Scientist: The target is the RteC protein from Weeksellaceae: MNVTINIDYGQLCVINSVMSELDQITFSGLKRNLKTIVSICFDLREKLLKKAISTRNSKKAFKLKLKYYMAEALLNYLVEFEIYFEASPGSYAGNTLIMVKNQLHQQLQ

The starting minibinder is: SDEAQRAYEGLSPEALRQLVRVLFVLLRTLREGREQGIELTPEQTSAKVKEELPDAVDAFLAAFAAQ

Co-folded model of the target and the binder:
């Protein structure tokens, strides 16, 4: 099953900025079950970075297609990010995160 | 990667939520260390996350094993 959200390049850059918190983790030293835990989000990070490279010149919205488990991981990451890192609602970035979470939630019911 | 993908496809939404929750304790622990000028190794960080969230780690492992 795949989940599809509609975003543009600017919104994808907001998501990538939020996902960049993962860059502080040094994967090689983690215990195996922590490696399992972080691997899904690292794969998601790589996918989203590659998407940004391929869409960097687009001025139109595009579809971001995610496997079910990646879509669940992204939704939960965005929810937890607001709890732990005090996101700034009301901004362009905050509005982007709300819109993306709403699209994910609608398809993951 | 193929093994991980297959395992993740079987997890419940709650298991995936617990997985991400543990990840965020890990991220917060690393950030707090940097703000205090402390560089935790990944091993030290892993131990601290397990100490702080044993229930979440145990809940994830239980949900994963039930696959």
């Amino acid at each position: 099953m795949n989940v599809t959200i509609n975003i543009d390049y600017g919104q994808l850059c907001v998501i990538n900025s939020v996902m960049s918190e993962l860059d502080q983790i040094t994967f090689s030293g983690l215990k195996r079950n922590l490696k399992t835990i972080v691997s899904i989000c690292f794969d998601l990070r790589e996918k989203l970075l590659k998407k940004a490279i391929s869409t960097r010149n687009s001025k139109k919205a595009f579809k971001l297609k995610l496997k079910y488990y990646m879509a669940e991981a992204l939704l939960n990451y965005l929810v937890e990010f607001e709890i732990y890192f005090e996101a700034s609602p009301g901004s362009y970035a905050g509005n982007t995160l709300i819109m993306v979470k709403n699209q994910l939630h609608q398809q993951l019911q | 990667s193929d093994e991980a993908q297959r395992a993740y496809e079987g997890l419940s939404p709650e298991a995936l939520r617990q997985l991400v929750r543990v990840l965020f304790v890990l991220l917060r622990t690393l950030r707090e260390g940097r703000e205090q000028g402390i560089e935790l190794t990944p091993e030290q960080t892993s131990a601290k996350v397990k100490e702080e969230l044993p229930d979440a780690v145990d809940a994830f492992l239980a949900a994963f094993a039930a696959q």

Colleague: The structures and binding effects, however plausible, are all computed rather than measured.

Scientist: The first trial pairs R28K with R34E in the binder's second helix. What happens?

Colleague: Predicted binding is weaker. Arg28 originally rests against the target's Tyr84, and Arg34 hydrogen-bonds to the target's Gln24. The variant cannot be placed reliably, so its contacts are unknown. Either shortening the first side chain or reversing the second's charge could be responsible.

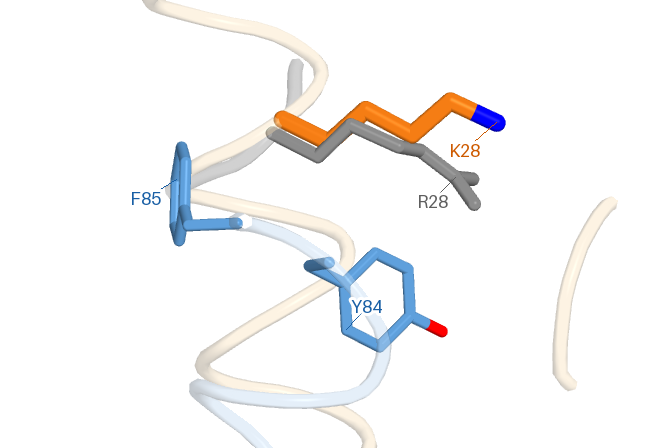
R28K beside target Tyr84 and Phe85, with the old side chain gray, the new one orange and target residues blue. Only one of the repeated predictions is pictured each time, with dashes for its possible hydrogen bonds; a bond that most other predictions lack is treated as absent in the text.

Scientist: What about Y8R, in the first helix?

Colleague: It is expected to reduce affinity. Tyr8 lies against target Ile40 and Tyr69 and hydrogen-bonds to the backbone of Thr36. With arginine, the binding arrangement is uncertain. A flexible, charged side chain probably suits this largely nonpolar patch less well than a ring.

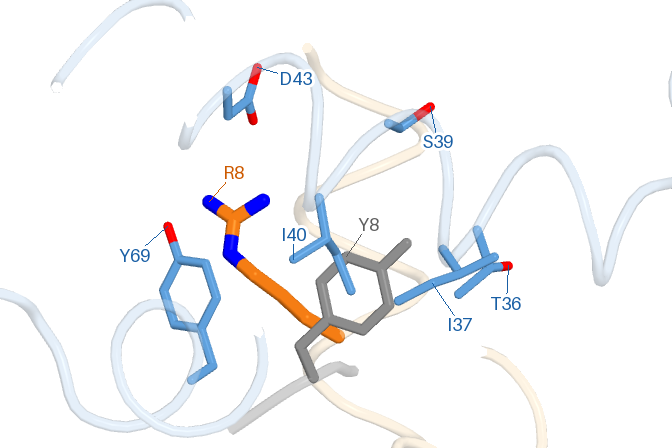
Y8R among target Thr36, Ile40, Asp43 and Tyr69.

Scientist: And F60Y, in the fourth helix?

Colleague: Predicted binding is stronger, making this the running best. Phe60 touches target Thr36 and Ile37, whereas the more polar tyrosine has no consistent partner. Elsewhere, binder Ser1 gains a hydrogen bond to target Asp43, binder Ala4 meets target Ile40, and binder Tyr8 trades target Thr36 and Ile40 for Tyr68. The benefit may come from the binder settling differently.

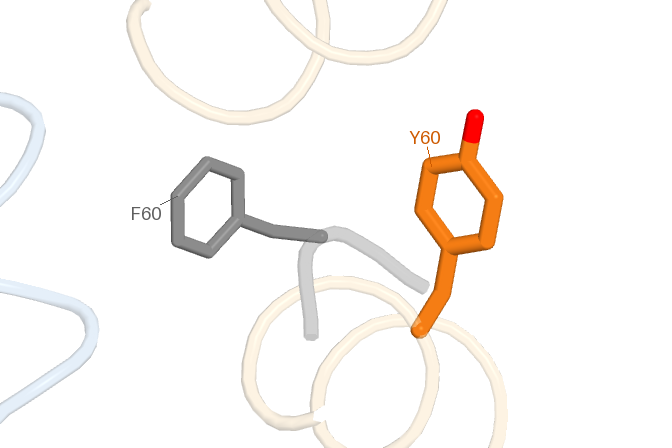
F60Y, with the old binder laid onto the new pose and no target residue close enough to draw.

Scientist: Keeping Tyr60, how do L19Y in the second helix and K50H in the third fare?

Colleague: The calculation disfavors them. Tyr19 touches target Ile37 just as leucine does, and neither residue at position 50 holds a lasting contact. The binder's Leu23, however, loses contact with Ile37. The larger ring may disturb neighboring packing, though the two mutations are not separated.

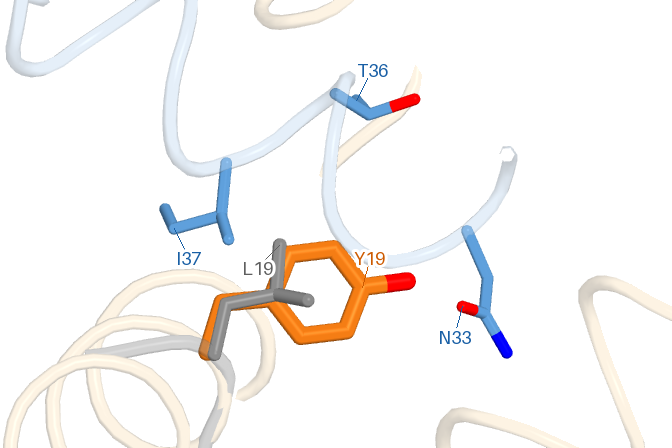
L19Y near target Asn33, Thr36 and Ile37.

Scientist: What does S1R do at the binder's amino terminus?

Colleague: It is expected to hurt. Ser1 hydrogen-bonds to target Asp43 through both backbone and side chain, while arginine only grazes Asp43 and Tyr69. Despite its complementary charge, the long side chain seems to fit this spot less well than a small hydroxyl.

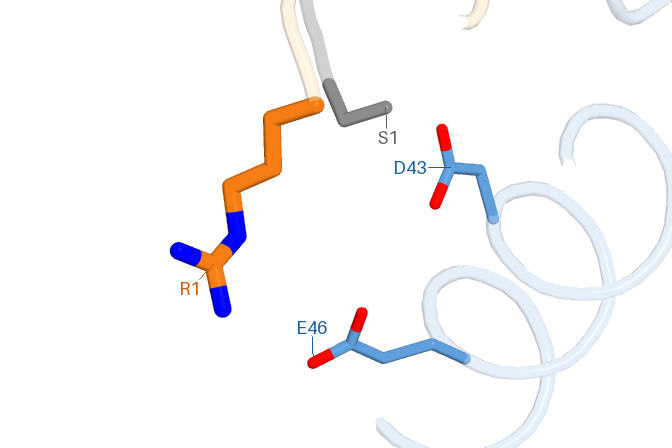
S1R with target Asp43 and Glu46.

Scientist: Suppose R31M in the second helix comes with A65S near the binder's far end?

Colleague: Predicted binding is much weaker. Arg31 forms a salt bridge with target Glu21 and leans on Phe85, while Ala65 only skims target Arg32 and Asn33. No dependable pose emerges for the variant. Methionine cannot form that bridge, which is a plausible cause, but A65S may contribute.

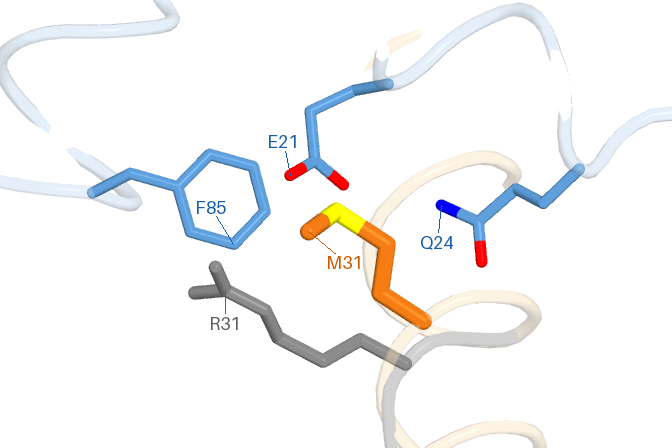
R31M near target Glu21, Gln24 and Phe85, with the variant laid onto the earlier design's pose.

Scientist: Back in the first helix, how does Y8W compare?

Colleague: Tryptophan is disfavored by the calculation. In the running best, Tyr8 contacts target Tyr68, Tyr69 and Glu72. Trp8 keeps the latter two and exchanges Tyr68 for Ile40. Since arginine also fares worse, tyrosine's particular size and hydroxyl may matter here.

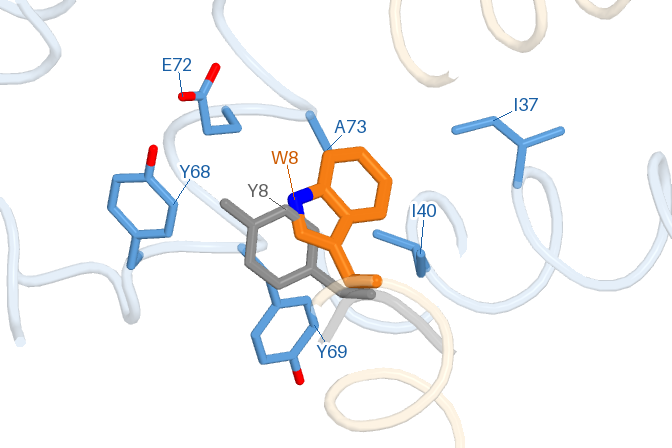
Y8W among target Ile40, Tyr68, Tyr69 and Glu72.

Scientist: What comes of R28M together with K50D?

Colleague: The pair is expected to reduce affinity. Met28 preserves arginine's contact with target Tyr84, and Asp50 forms a new salt bridge with target Lys31. Meanwhile, binder Arg31 loses its bridge to target Glu21, and binder Tyr8 leaves target Glu72. Those losses may outweigh the new charge pair.

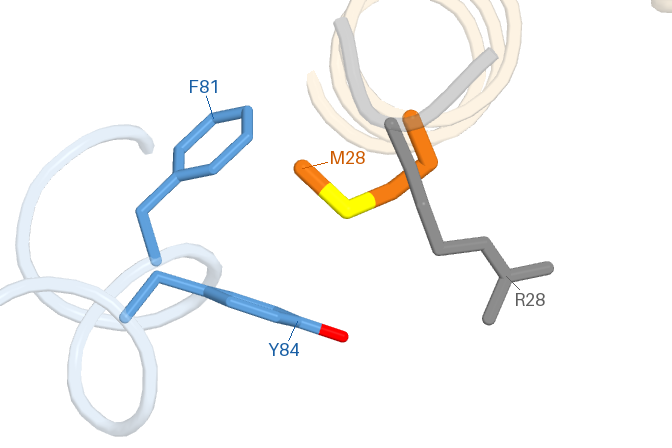
R28M beside target Phe81 and Tyr84.

Scientist: How about L19W and L27V, both in the second helix?

Colleague: They are strongly disfavored by the calculation. Leu19 sits against target Ile37, while Leu27 nestles among target Glu21, Gln24 and Ile25, its backbone hydrogen-bonding to Gln24. The variant's placement is unresolved. Tryptophan might crowd one site, and the shorter valine might underfill the other.

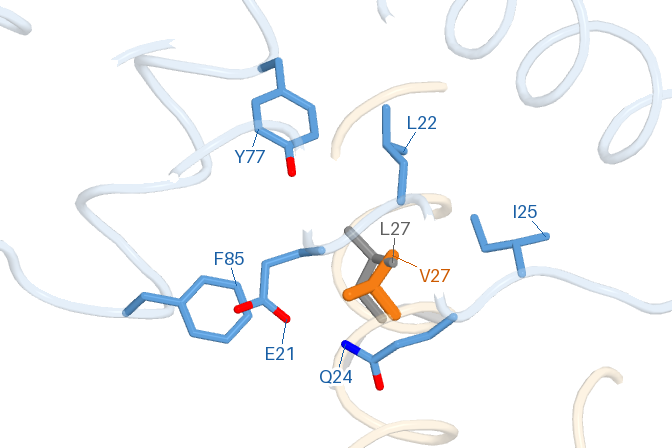
L27V among target Glu21, Leu22, Gln24 and Ile25.

Scientist: What is the effect of R21K, in the same helix?

Colleague: Predicted binding is about the same, so Arg21 stays. Both side chains lie against target Glu80, and lysine adds a salt bridge to it. Either positive residue appears adequate beside this acid.

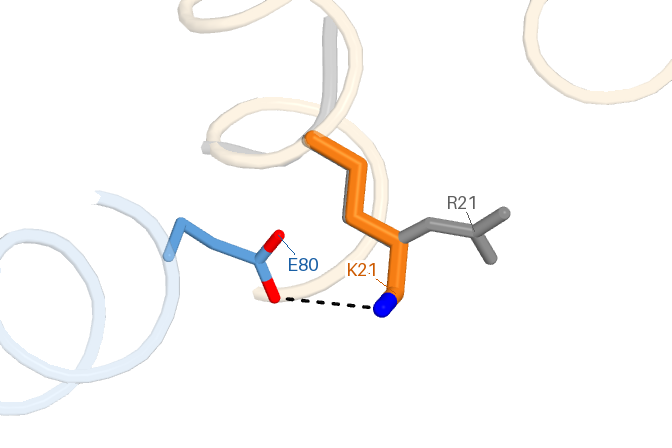
R21K next to target Glu80.

Scientist: And L11I, in the loop after the first helix?

Colleague: Expected affinity is essentially unchanged, and Leu11 is kept. Leucine brushes target Ile40, and isoleucine brushes both Ile40 and Thr36. Such light contact probably makes the side chain's branching unimportant.

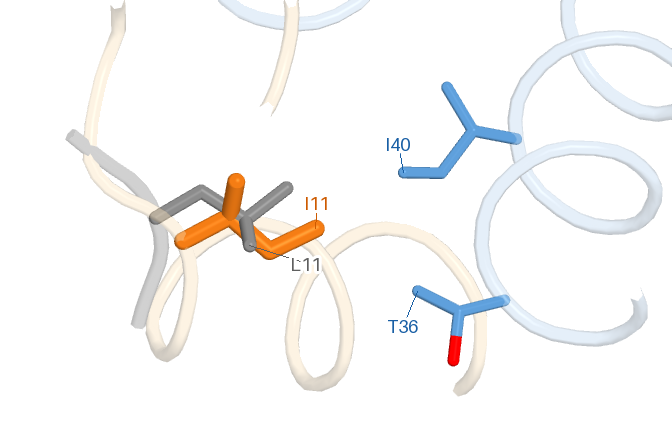
L11I near target Thr36 and Ile40.

Scientist: Returning to the amino terminus, what about S1H?

Colleague: Predicted binding weakens. Histidine loses serine's hydrogen bonds to target Asp43 and makes only glancing contact with Asp43 and Tyr69. As with arginine, a larger residue seems unable to reproduce serine's geometry in this pose.

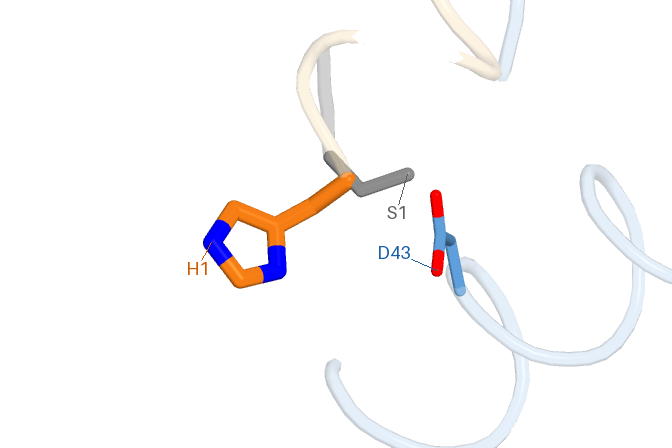
S1H beside target Asp43.

Scientist: How does E43Y, in the binder's third helix, turn out?

Colleague: It is expected to hurt. Glu43 scarcely reaches target Gly29, and tyrosine finds no regular partner. The contacts do not explain this result.

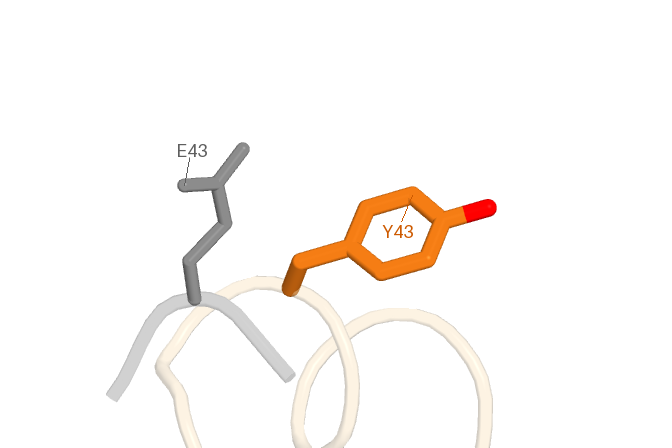
E43Y, with the old binder laid onto the new pose and no target residue near enough to show.

Scientist: What about A4N in the first helix with P42L in the third?

Colleague: The calculation is roughly neutral, and neither is carried forward. Asn4 keeps alanine's contacts with target Ile40, Asp43 and Tyr69 and adds hydrogen bonds to Ser39 and Asp43. However, binder Ser1 loses its side-chain bond to Asp43, and Leu42 retains target Gly29 but drops proline's contact with Thr26. Gains and losses may cancel.

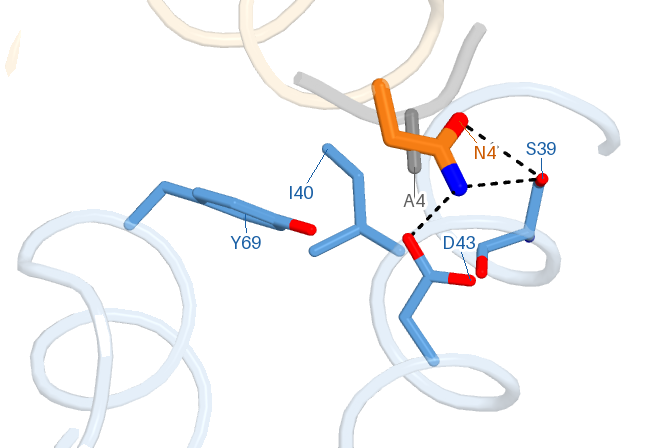
A4N among target Ser39, Ile40, Asp43 and Tyr69.

Scientist: And F24I with L26Y, in the second helix?

Colleague: Predicted binding is much stronger, and both join the running best. Ile24 touches the same target residues as phenylalanine: Tyr77, Glu80, Phe81, Tyr84 and Phe85. Tyr26 reaches target Leu30 and Leu34, whereas leucine meets Ile25. The binder's Arg21 also gains a salt bridge to target Glu80 and contact with Tyr84. Isoleucine may fit the aromatic cluster more compactly while tyrosine covers another nonpolar patch, but neither can be credited alone.

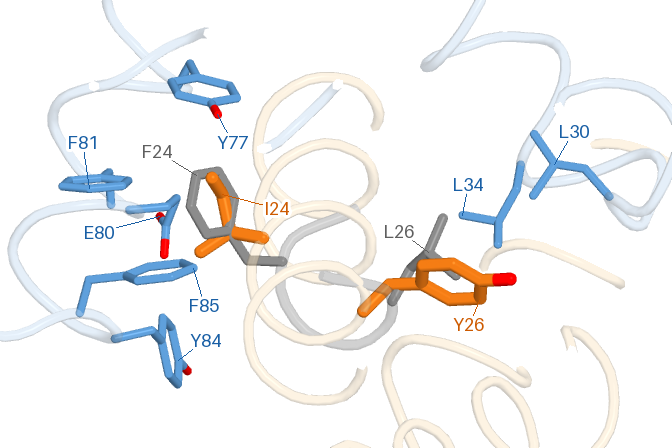
F24I and L26Y with target Leu30, Leu34, Tyr77, Glu80, Phe81, Tyr84 and Phe85.

Scientist: On that design, what do L16D and R17D do near the start of the second helix?

Colleague: They are expected to reduce affinity sharply. Leu16 rests on target Glu72, and Arg17 lightly touches target Asn76 and Glu80. The variant has no trustworthy pose, but placing two aspartates near those glutamates plausibly causes repulsion.

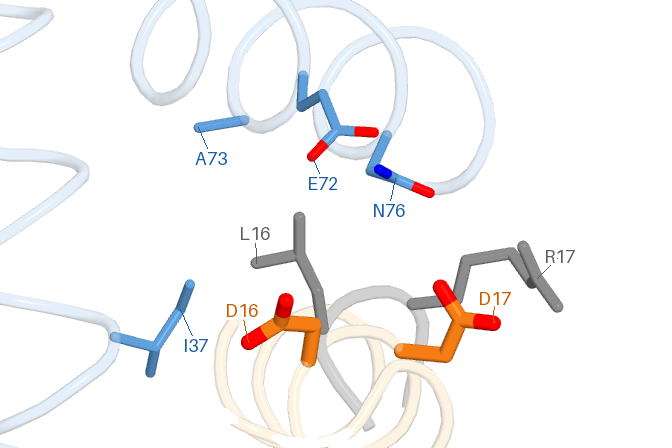
L16D and R17D near target Ile37, Glu72, Ala73 and Asn76, with the variant laid onto the earlier design's pose.

Scientist: What about L16Q alone?

Colleague: It is expected to enhance affinity greatly and enters the running best. Gln16 only grazes target Glu72 and Asn76, replacing leucine's closer contact with Glu72. Binder Tyr8 gains target Ile37 and Ile40, binder Ala4 gains target Thr36, and binder Ser1 loses its hydrogen bonds. A neutral amide may suit these polar surroundings without aspartate's charge, letting the first helix settle onto nonpolar surface.

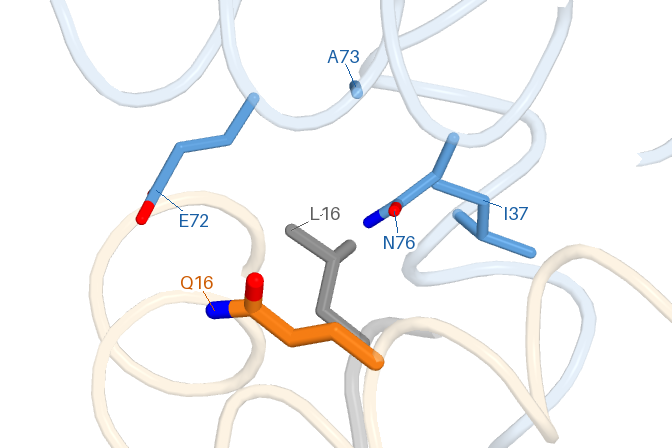
L16Q near target Ile37, Glu72, Ala73 and Asn76.

Scientist: With Gln16 in place, how do Q5E in the first helix and Y60H in the fourth fare?

Colleague: The calculation disfavors the pair. Glu5 retains glutamine's contact with target Tyr69, but His60 hardly reaches target Asn33, where tyrosine rests, and binder Phe64 loses target Thr36. Looser packing of the fourth helix could be the cause, as could the added negative charge.

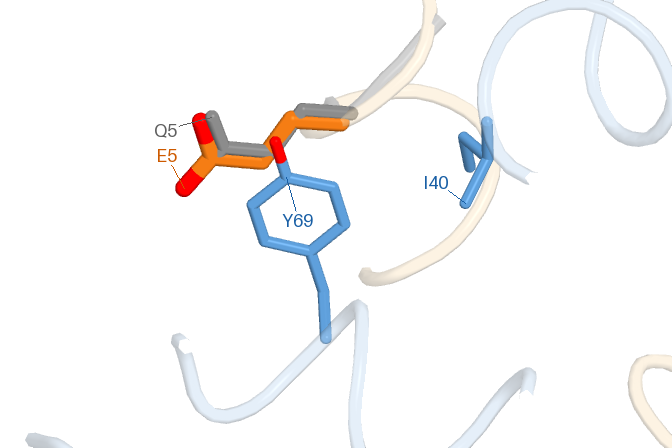
Q5E beside target Ile40 and Tyr69.

Scientist: Which design ranks highest overall?

Colleague: The one carrying L16Q, F24I, L26Y and F60Y, with a confidently modelled interface and much stronger predicted binding than the start. Its sequence is: SDEAQRAYEGLSPEAQRQLVRVLIVYLRTLREGREQGIELTPEQTSAKVKEELPDAVDAYLAAFAAQ

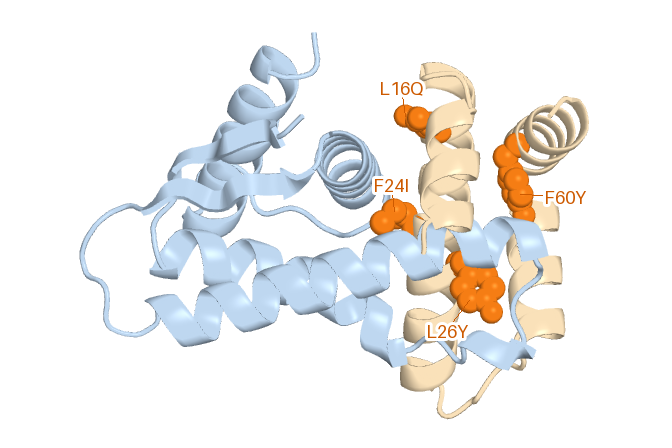
The final complex, with the target pale blue, the binder pale orange and side chains that differ from the start as orange spheres.

Scientist: So what does this target want from a binder?

Colleague: The predictions favor a second helix with a closely fitted nonpolar face. The binder's Leu19, Val20 and Leu23 cover target Ile37, its Ile24 meets the aromatic cluster around target Phe81, its Tyr26 reaches target Leu30 and Leu34, and its Leu27 lies against target Leu22 and Ile25. Positive side chains flank that face, with binder Arg21 and Arg31 pairing with target Glu80 and Glu21 respectively, and binder Arg28 resting on target Tyr84.

Elsewhere on the binder, they favor tyrosine at positions 8 and 60 and neutral, polar glutamine at 16. They disfavor arginine or tryptophan at 8, and large residues at 1 while serine bonds to target Asp43. Paired mutations also suggest avoiding acids at 16 and 17, bulky rings at 19, a shorter side chain at 27 and loss of the positive charge at 31, though none of those effects is isolated.